User: The target is a TonB C-terminal domain-containing protein from Chryseobacterium: MKKLMMMAMLASVPVMMSAQAKPKTDAEVKPQGAKSVEELPDYAELSKKLDLKDVVTTADQEPEYPGGKKAYLYKVSENMPIIDIKNKEQFSTTIYVIVEKDGYVRKYAAISKNKKHAAAGEEAVRKVFERWKPAKTGGKPVRYIFYIPIGLRKW

The starting binder is a nanobody: QVQLVESGGGLVQPGGSLRLSCAASGRDFKYLFINWVRQPPGKGLEWVSGISGSKIRTVYADSVEGRFTIIRDNDKKMVYLQMTSLKTEDTAVYYCAKDIFIFFGGDNPLDSEGQGTQVTVSS

In silico complex, binder last:
């Protein structure tokens, strides 16, 4: 059962406004880095798939994609294979992406119980070839990881 | 920021047809998946159909496949839901919603705020 219909029900319940509901200020994606890679949501599984040596989750200057974070998300979404939507399984998929010191993405992994969706997410990221401005700390490029949560069906 | 406004609902007889419109504003519309969802009386949200942004890819819930057609016009910033062979079970408030990805979920897109458009299928 999907449950994102709170506004339709508010004709009788303006409670969301009065409850001071915490809006999502960062919109579609939470690029909120953990304080270290060990704090990433999927660290245990991720560390088996990716070399996280010297990879940071925060930096003095975060990496920048040409056109910004939303442009990256649009490009990834554009590249993503259409998965059979008739599968009503609820699942969560998170794509982890490493921006290397030279600004290229070469390492990434998707974590999901739905392996087809994870593979689709990895393919989508693999097909983005544009170079990022790399993350910097202390004026020097660093390896930076972020993640994109997708694929959770709440309808 | 893309804003979505639904219209085109109404009262229709079973077997009838109706076309819903979803009017968008903002520059990013052409990149977004647009979904139709509906809320039948006394029930939760039910996903109906979706259409991709940059390529024509459409998907439908089993309950509406073959009867409903989703169409987008990026020049006019419109998405339509052409409904035919309507049934009483299609009675609901219909909403359009945006998403970057085909599945609606995760960290909720902001545009679940629309008022929706009422479709009533009754004799």
């Amino acid at each position: 059962m999907k449950k994102l219909m709170m506004m339709a029900m508010l004709a009788s319940v303006p409670v969301m406004m009065s409850a001071q509901a915490k809006p999502k200020t960062d919109a579609e994606v939470k690029p909120q880095g953990a304080k270290s890679v060990e704090e990433l949501p999927d660290y245990a599984e991720l560390s088996k798939k990716l070399d996280l040596k010297d990879v940071v989750t925060t930096a003095d200057q975060e990496p920048e994609y040409p056109g910004g974070k939303k442009a990256y998300l649009y490009k990834v979404s554009e590249n993503m294979p259409i998965i059979d939507i008739k599968n009503k399984e609820q699942f969560s998929t998170t794509i982890y992406v490493i921006v290397e010191k030279d600004g290229y993405v070469r390492k990434y992994a998707a974590i999901s119980k739905n392996k087809k969706h994870a593979a689709a997410g990895e393919e989508a990221v693999r097909k983005v070839f544009e170079r990022w401005k790399p993350a910097k700390t202390g004026g020097k490029p660093v390896r930076y990881i972020f993640y994109i949560p997708i694929g959770l069906r709440k309808w | 920021q893309v804003q979505l406004v639904e219209s085109g609902g109404g009262l229709v007889q079973p077997g009838g047809s109706l076309r819903l419109s979803c009017a968008a504003s903002g520059r990013d519309f052409k990149y977004l998946f647009i979904n139709w969802v509906r809320q039948p009386p006394g029930k939760g949200l039910e996903w109906v159909s979706g259409i991709s942004g940059s390529k024509i890819r459409t998907v439908y819930a089993d309950s509406v496949e073959g009867r409903f057609t989703i169409i987008r016009d990026n020049d006019k910033k419109m998405v339509y839901l052409q409904m035919t062979s309507l049934k009483t079970e299609d009675t609901a408030v219909y909403y359009c919603a945006k998403d970057i990805f085909i599945f609606f979920g995760g960290d909720n897109p902001l545009d679940s705020e629309g008022q929706g458009t009422q479709v009533t299928v009754s004799s």

How does it sit on the target?

Reply: All structures and binding outcomes here are computed, with nothing measured at the bench. Numbering runs sequentially along each chain, without an antibody scheme.

Binder Ile100 to Phe103 lie across a largely hydrophobic surface, with Phe101 against target Val76, Ser77, Met80, Ile148 and Ile150. Binder Asp28 and Tyr31 meet target Tyr74, binder Phe33 and Arg57 meet target Ile82, and binder Val37 and Leu45 rest on target Trp155.

User: Compare each step with the incumbent, the best design so far. Binder Ile102 rests on target Ile82. How would you characterise the replacement Ile102 to Thr?

Reply: Predicted binding is greatly impaired, and no reliable pose emerges. Smaller, more polar threonine may weaken that contact or disturb the loop's shape. The start remains the incumbent.

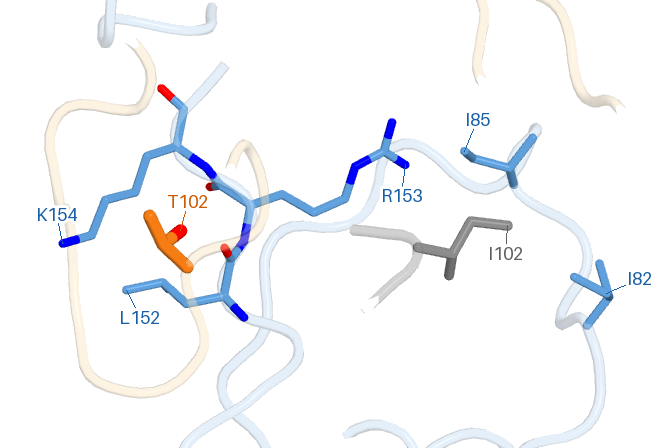
Ile102 to Thr on the earlier pose, with the old side chain gray, the new one orange, and target residues including Ile82 and Ile85 blue. Only one of the repeated predictions is pictured each time, with dashes for its possible hydrogen bonds; the text counts only contacts that most of the models share.

User: Binder Ser54 hydrogen-bonds to target Glu78. Binder Phe103 contacts target Ile85, Phe91, His117 and Arg153, while binder Phe104 grazes the target's last residues. Would Ser54 to Gln, Phe103 to Asn and Phe104 to Tyr make binding worse or better?

Reply: Far better, by prediction, making this the incumbent. The pose shifts, bringing binder Trp47 onto target Trp155. Gln54 leans on target Glu78 without the hydrogen bond, and Asn103 meets target Leu152. Tyr104 contacts target Ile82, Ile85 and Leu152 and hydrogen-bonds to the backbone of target Ile83. Tyrosine plausibly suits a hydrophobic patch with exposed backbone, but no single replacement can take the credit.

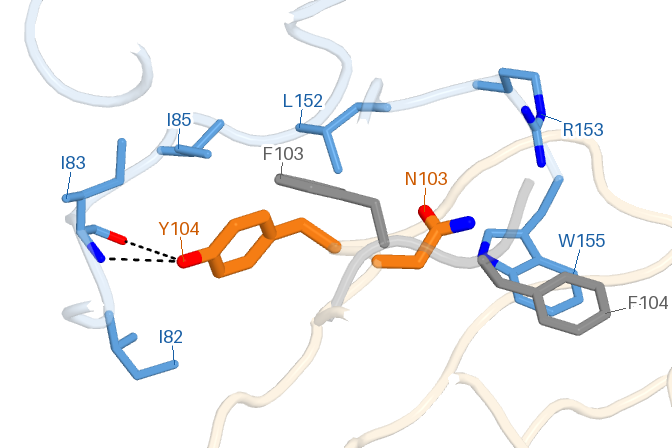
Phe104 to Tyr and Phe103 to Asn on the new pose, near target Ile82, Ile83, Ile85 and Leu152.

User: Binder Leu32 brushes target Tyr74, binder Asn108 contacts target Trp155, and binder Leu110's backbone hydrogen-bonds to target Lys24. Give a verdict on Leu32 to Trp, Asn108 to Glu and Leu110 to Tyr: tighter, looser or the same?

Reply: Much looser, as modelled. The binder sits differently, with all three new side chains only skimming the target. Losing the contacts at 108 and 110 may contribute.

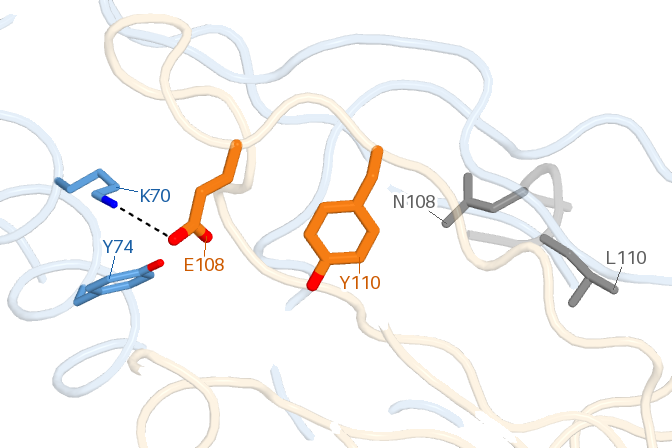
Asn108 to Glu and Leu110 to Tyr on the new pose, with target Lys70 and Tyr74.

User: Binder Gly106 hydrogen-bonds through its backbone to target Arg153 and Trp155, binder Asp107 leans on that arginine, and binder Pro109 grazes target Lys24. Are Gly106 to Ala, Asp107 to Glu and Pro109 to Gly a help, a hindrance or neither?

Reply: A predicted hindrance. The pose shifts and position 106 loses its hydrogen bonds, though Glu107 reaches target Lys154 and Trp155, and binder Tyr95 and Leu110 reach target Pro23. Changing glycine and proline may alter the loop's preferred shape.

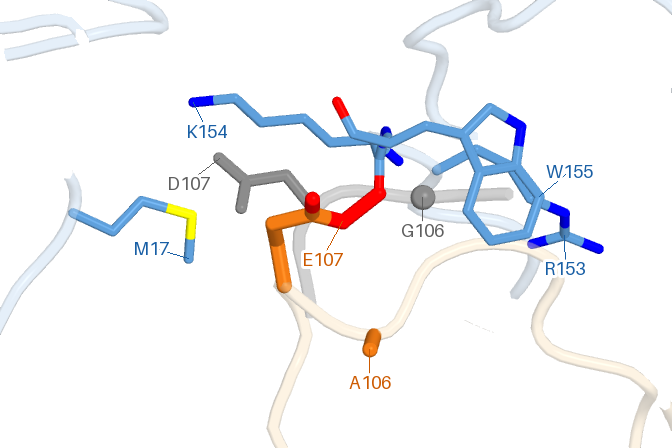
Asp107 to Glu and Gly106 to Ala, near target Arg153, Lys154 and Trp155.

User: Binder Gly105 skims the target's end, binder Asp107 still contacts target Arg153, and binder Ser112 brushes target Lys22 and Lys24. Would Gly105 to Met, Asp107 to Leu and Ser112 to Tyr hurt?

Reply: Yes, they are predicted to hurt. In a shifted pose Tyr112 settles on target Lys22, but Met105 and Leu107 find little to hold, and binder Phe101 loses target Ile148. The added hydrophobic bulk seems poorly used.

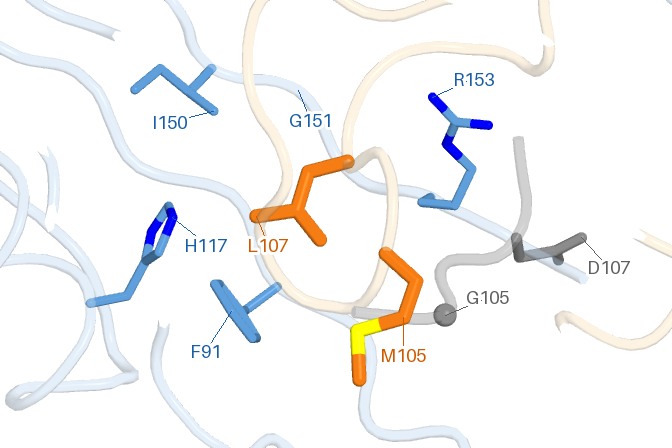
Asp107 to Leu and Gly105 to Met on the new pose, near target Phe91, Ile150 and Arg153.

User: Binder Phe101 now contacts target Val29, Leu73, Val76, Ser77, Met80, Ile148 and Ile150. How does Phe101 to His rank against the incumbent?

Reply: Far below it in predicted binding, with no dependable pose. Histidine keeps a ring but is smaller and more polar, probably a poor match for this greasy pocket.

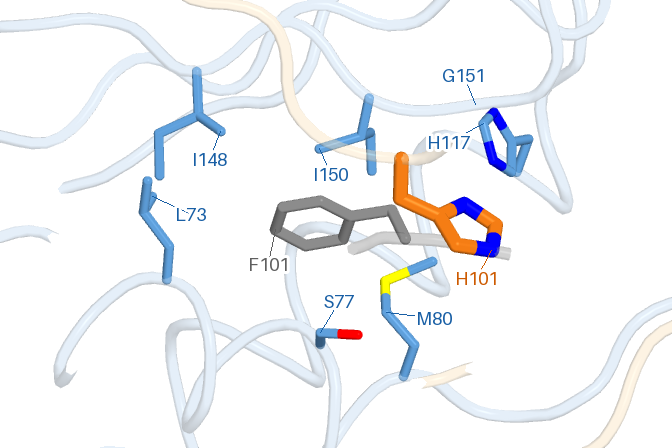
Phe101 to His among target Leu73, Met80, Ile148 and Ile150.

User: In the incumbent, binder Phe33 has no consistent target contact. Characterise the outcome of Phe33 to Trp.

Reply: Predicted binding improves, and this becomes the incumbent. The pose adjusts and Trp33 lies against target Ile82. The larger ring probably spans a gap that phenylalanine leaves.

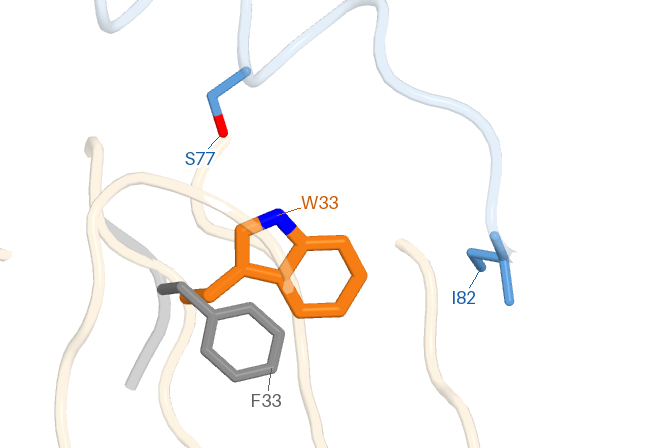
Phe33 to Trp beside target Ser77 and Ile82.

User: With binder Trp33 in place, binder Phe101 touches target Ala27, Val76, Ser77, Met80, Ile148 and Ile150. Would Phe101 to His be worse or better here?

Reply: Far worse again in the prediction, with no trustworthy pose. The tryptophan apparently cannot compensate for a polar ring in this pocket.

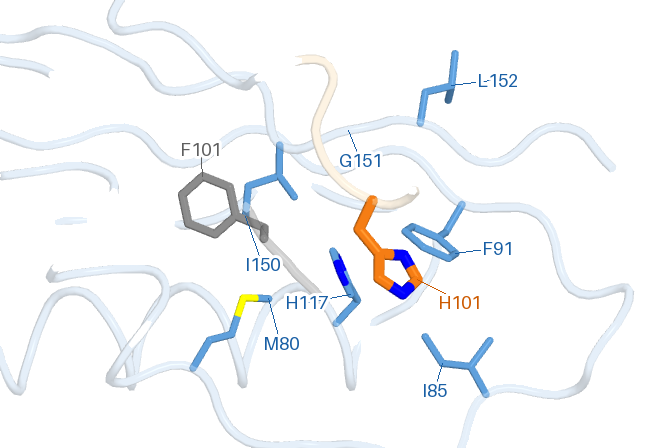
Phe101 to His on the earlier pose, near target Met80, Phe91 and Ile150.

User: Binder Asp111 lightly touches target Lys22, Pro23 and Lys24. Is binding with Asp111 to Ile tighter, looser or the same?

Reply: About the same, as computed, so the incumbent stays. The pose shifts, Ile111 contacts target Lys22, Pro23 and Thr25, and binder Gln39 and Gly42 reach target Gln20, while binder Phe101 loses target Ala27. These extra contacts may be too peripheral to matter.

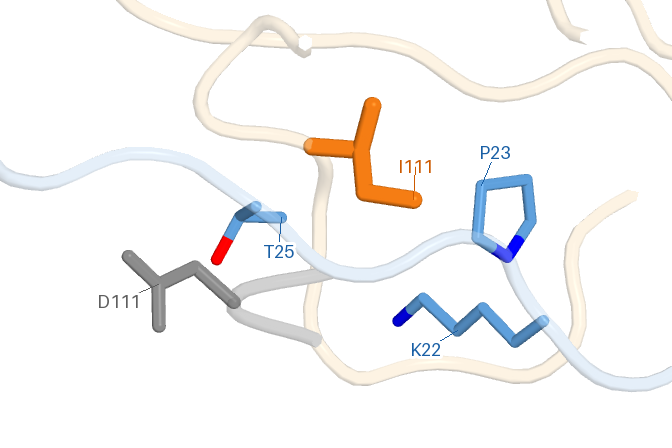
Asp111 to Ile on the new pose, near target Lys22, Pro23 and Thr25.

User: Back in the pocket around target Met80 and Ile150, is binder Phe101 to Ser a help, a hindrance or neither?

Reply: A large predicted hindrance. The binder adopts another pose, where Ser101 merely grazes target Met7, Ala8, Ile150 and Gly151. Serine is probably too small and polar to anchor the loop.

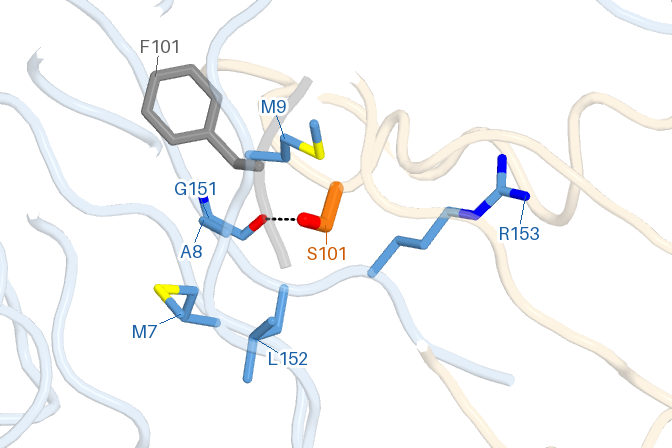
Phe101 to Ser on the new pose, near target Met7, Ala8 and Gly151.

User: Binder Arg57 hydrogen-bonds to the backbone of target Glu78 and Met80 and rests on target Ile82. Binder Asn108 now meets target Lys22, and binder Leu110 has no regular partner. Would Arg57 to Tyr, Asn108 to Trp and Leu110 to Glu hurt?

Reply: Yes, they are expected to hurt badly, and the pose is uncertain. Tyrosine probably cannot reproduce arginine's hydrogen bonds, though this step does not separate the replacements.

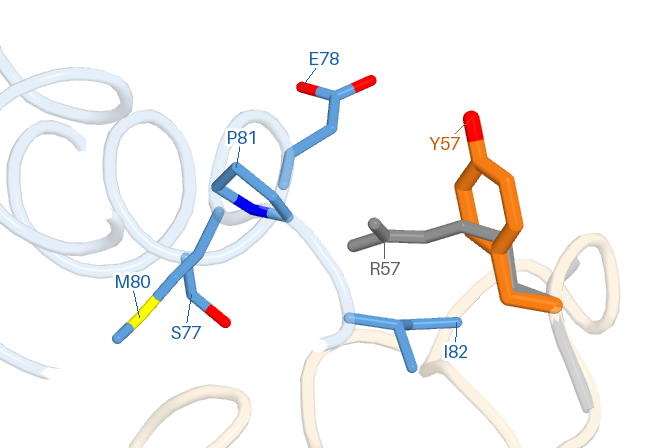
Arg57 to Tyr on the earlier pose, beside target Glu78, Met80 and Ile82.

User: Binder Thr58 makes no lasting target contact. Where does Thr58 to Met rank?

Reply: Roughly level with the incumbent in predicted binding, and it is not kept. Met58 also finds no steady partner, which likely explains the indifference.

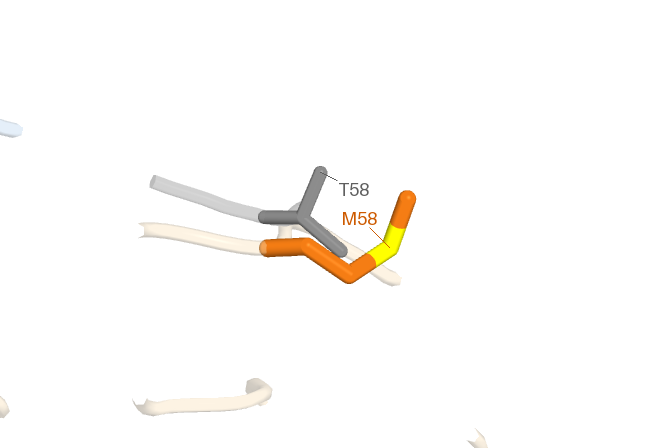
Thr58 to Met, with no target residue close enough to draw.

User: Binder Ile102 and Gly105 now lack steady contacts, while binder Arg57 holds the target's backbone. Characterise Arg57 to Tyr, Ile102 to Leu and Gly105 to Tyr together.

Reply: Modelled binding is severely impaired, with no clear placement. Losing the arginine is again a suspect, but the other replacements could distort their loop.

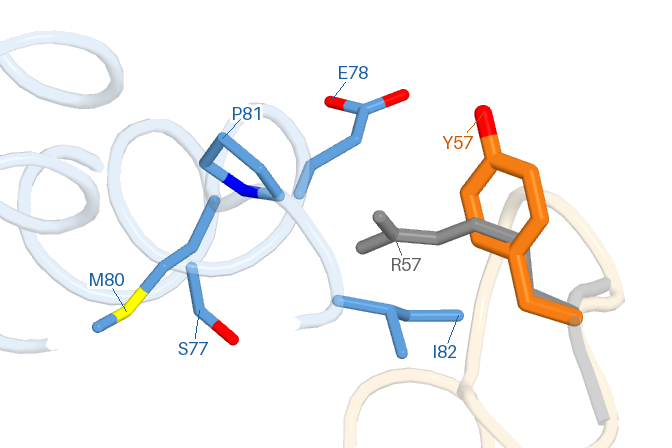
Arg57 to Tyr on the earlier pose, near target Glu78, Met80 and Pro81.

User: Binder Tyr31 rests on target Tyr74, binder Phe101 fills its pocket, and binder Tyr104 contacts target Ile85. Would Tyr31 to His, Phe101 to Leu and Tyr104 to Phe be worse or better?

Reply: Far worse, by prediction. In a shifted pose His31 keeps target Tyr74 and Phe104 meets target Ile82. Leu101 retains target Val76, Ser77 and Ile150 but loses Ala27, Met80 and Ile148. An underfilled pocket is a plausible cause, though not isolated here.

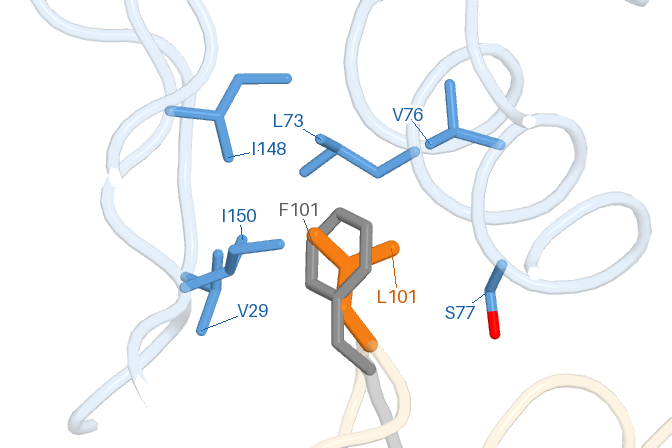
Phe101 to Leu on the new pose, among target Val76, Ser77, Ile148 and Ile150.

User: Binder Trp33 lies on target Ile82. Your verdict on Trp33 to Leu: tighter, looser or the same?

Reply: Much looser, as computed, and without a reliable pose. Tryptophan outranks both phenylalanine and leucine here, suggesting that reach and a broad ring matter.

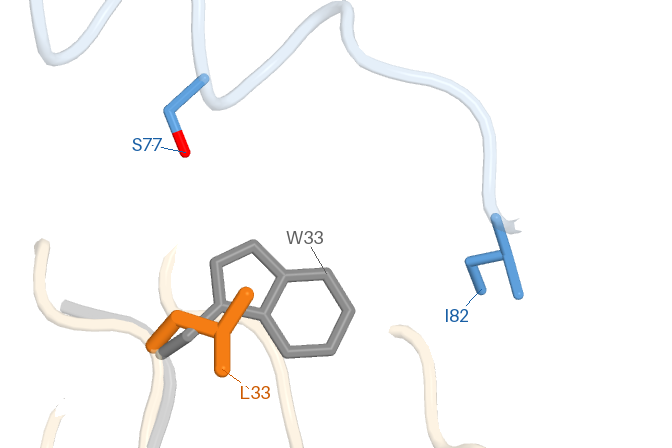
Trp33 to Leu on the earlier pose, beside target Ser77 and Ile82.

User: Binder Tyr104 sits against target Ile85. Is Tyr104 to Met a help, a hindrance or neither?

Reply: Neither, really, in the prediction, so tyrosine stays. The pose shifts and Met104 lies against target Arg153, perhaps trading one contact for a comparable one.

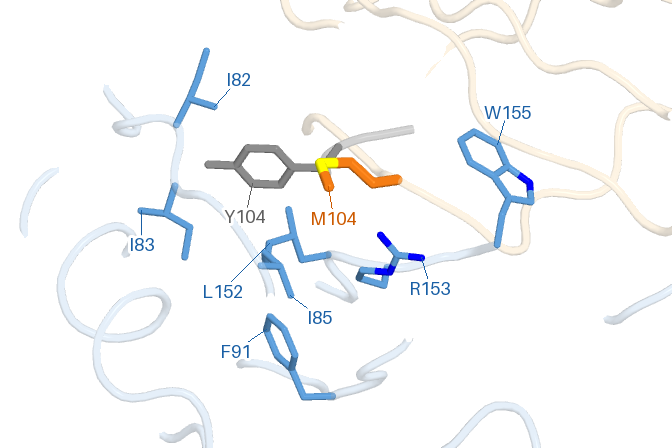
Tyr104 to Met, near target Ile82, Ile85 and Arg153.

User: Which design is best overall?

Reply: The incumbent carrying Phe33 to Trp, Ser54 to Gln, Phe103 to Asn and Phe104 to Tyr. Its predicted binding is far better than the start's, and its interface is modelled with confidence.

Its sequence is: QVQLVESGGGLVQPGGSLRLSCAASGRDFKYLWINWVRQPPGKGLEWVSGISGQKIRTVYADSVEGRFTIIRDNDKKMVYLQMTSLKTEDTAVYYCAKDIFINYGGDNPLDSEGQGTQVTVSS

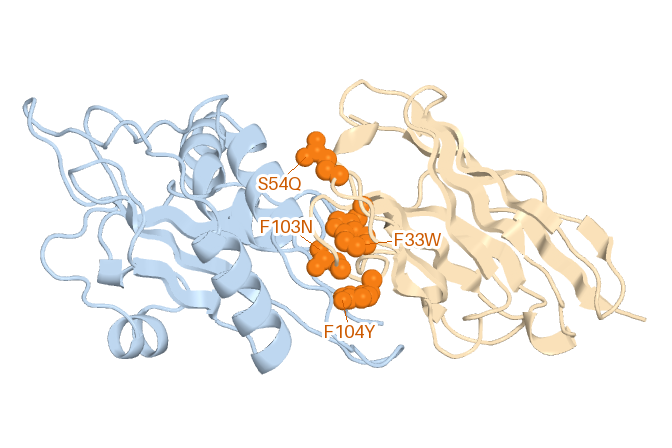
The final complex, with the target pale blue, the binder pale orange, and side chains differing from the start as orange spheres.

User: What does this target want from a binder?

Reply: The predictions favor phenylalanine at binder position 101, in the pocket lined by target Val76, Met80, Ile148 and Ile150, and tryptophan at binder position 33, against target Ile82. They also support keeping binder Arg57 for its hydrogen bonds to the target's backbone, although it is only ever replaced alongside other residues.

Around these, binder Asp28, Tyr31 and Ile100 hold target Tyr74, and binder Val37, Leu45 and Trp47 give target Trp155 a hydrophobic seat. Binder Lys55 and Lys98 form modelled salt bridges with target Glu78 and Asp26, respectively. Binder position 104 accepts tyrosine or methionine, and the replacements at 58 and 111 make little difference.

The predictions disfavor smaller or polar side chains at binder position 101, leucine at 33, threonine at 102 in the starting design, and the combined replacements that reach into binder positions 105 to 110.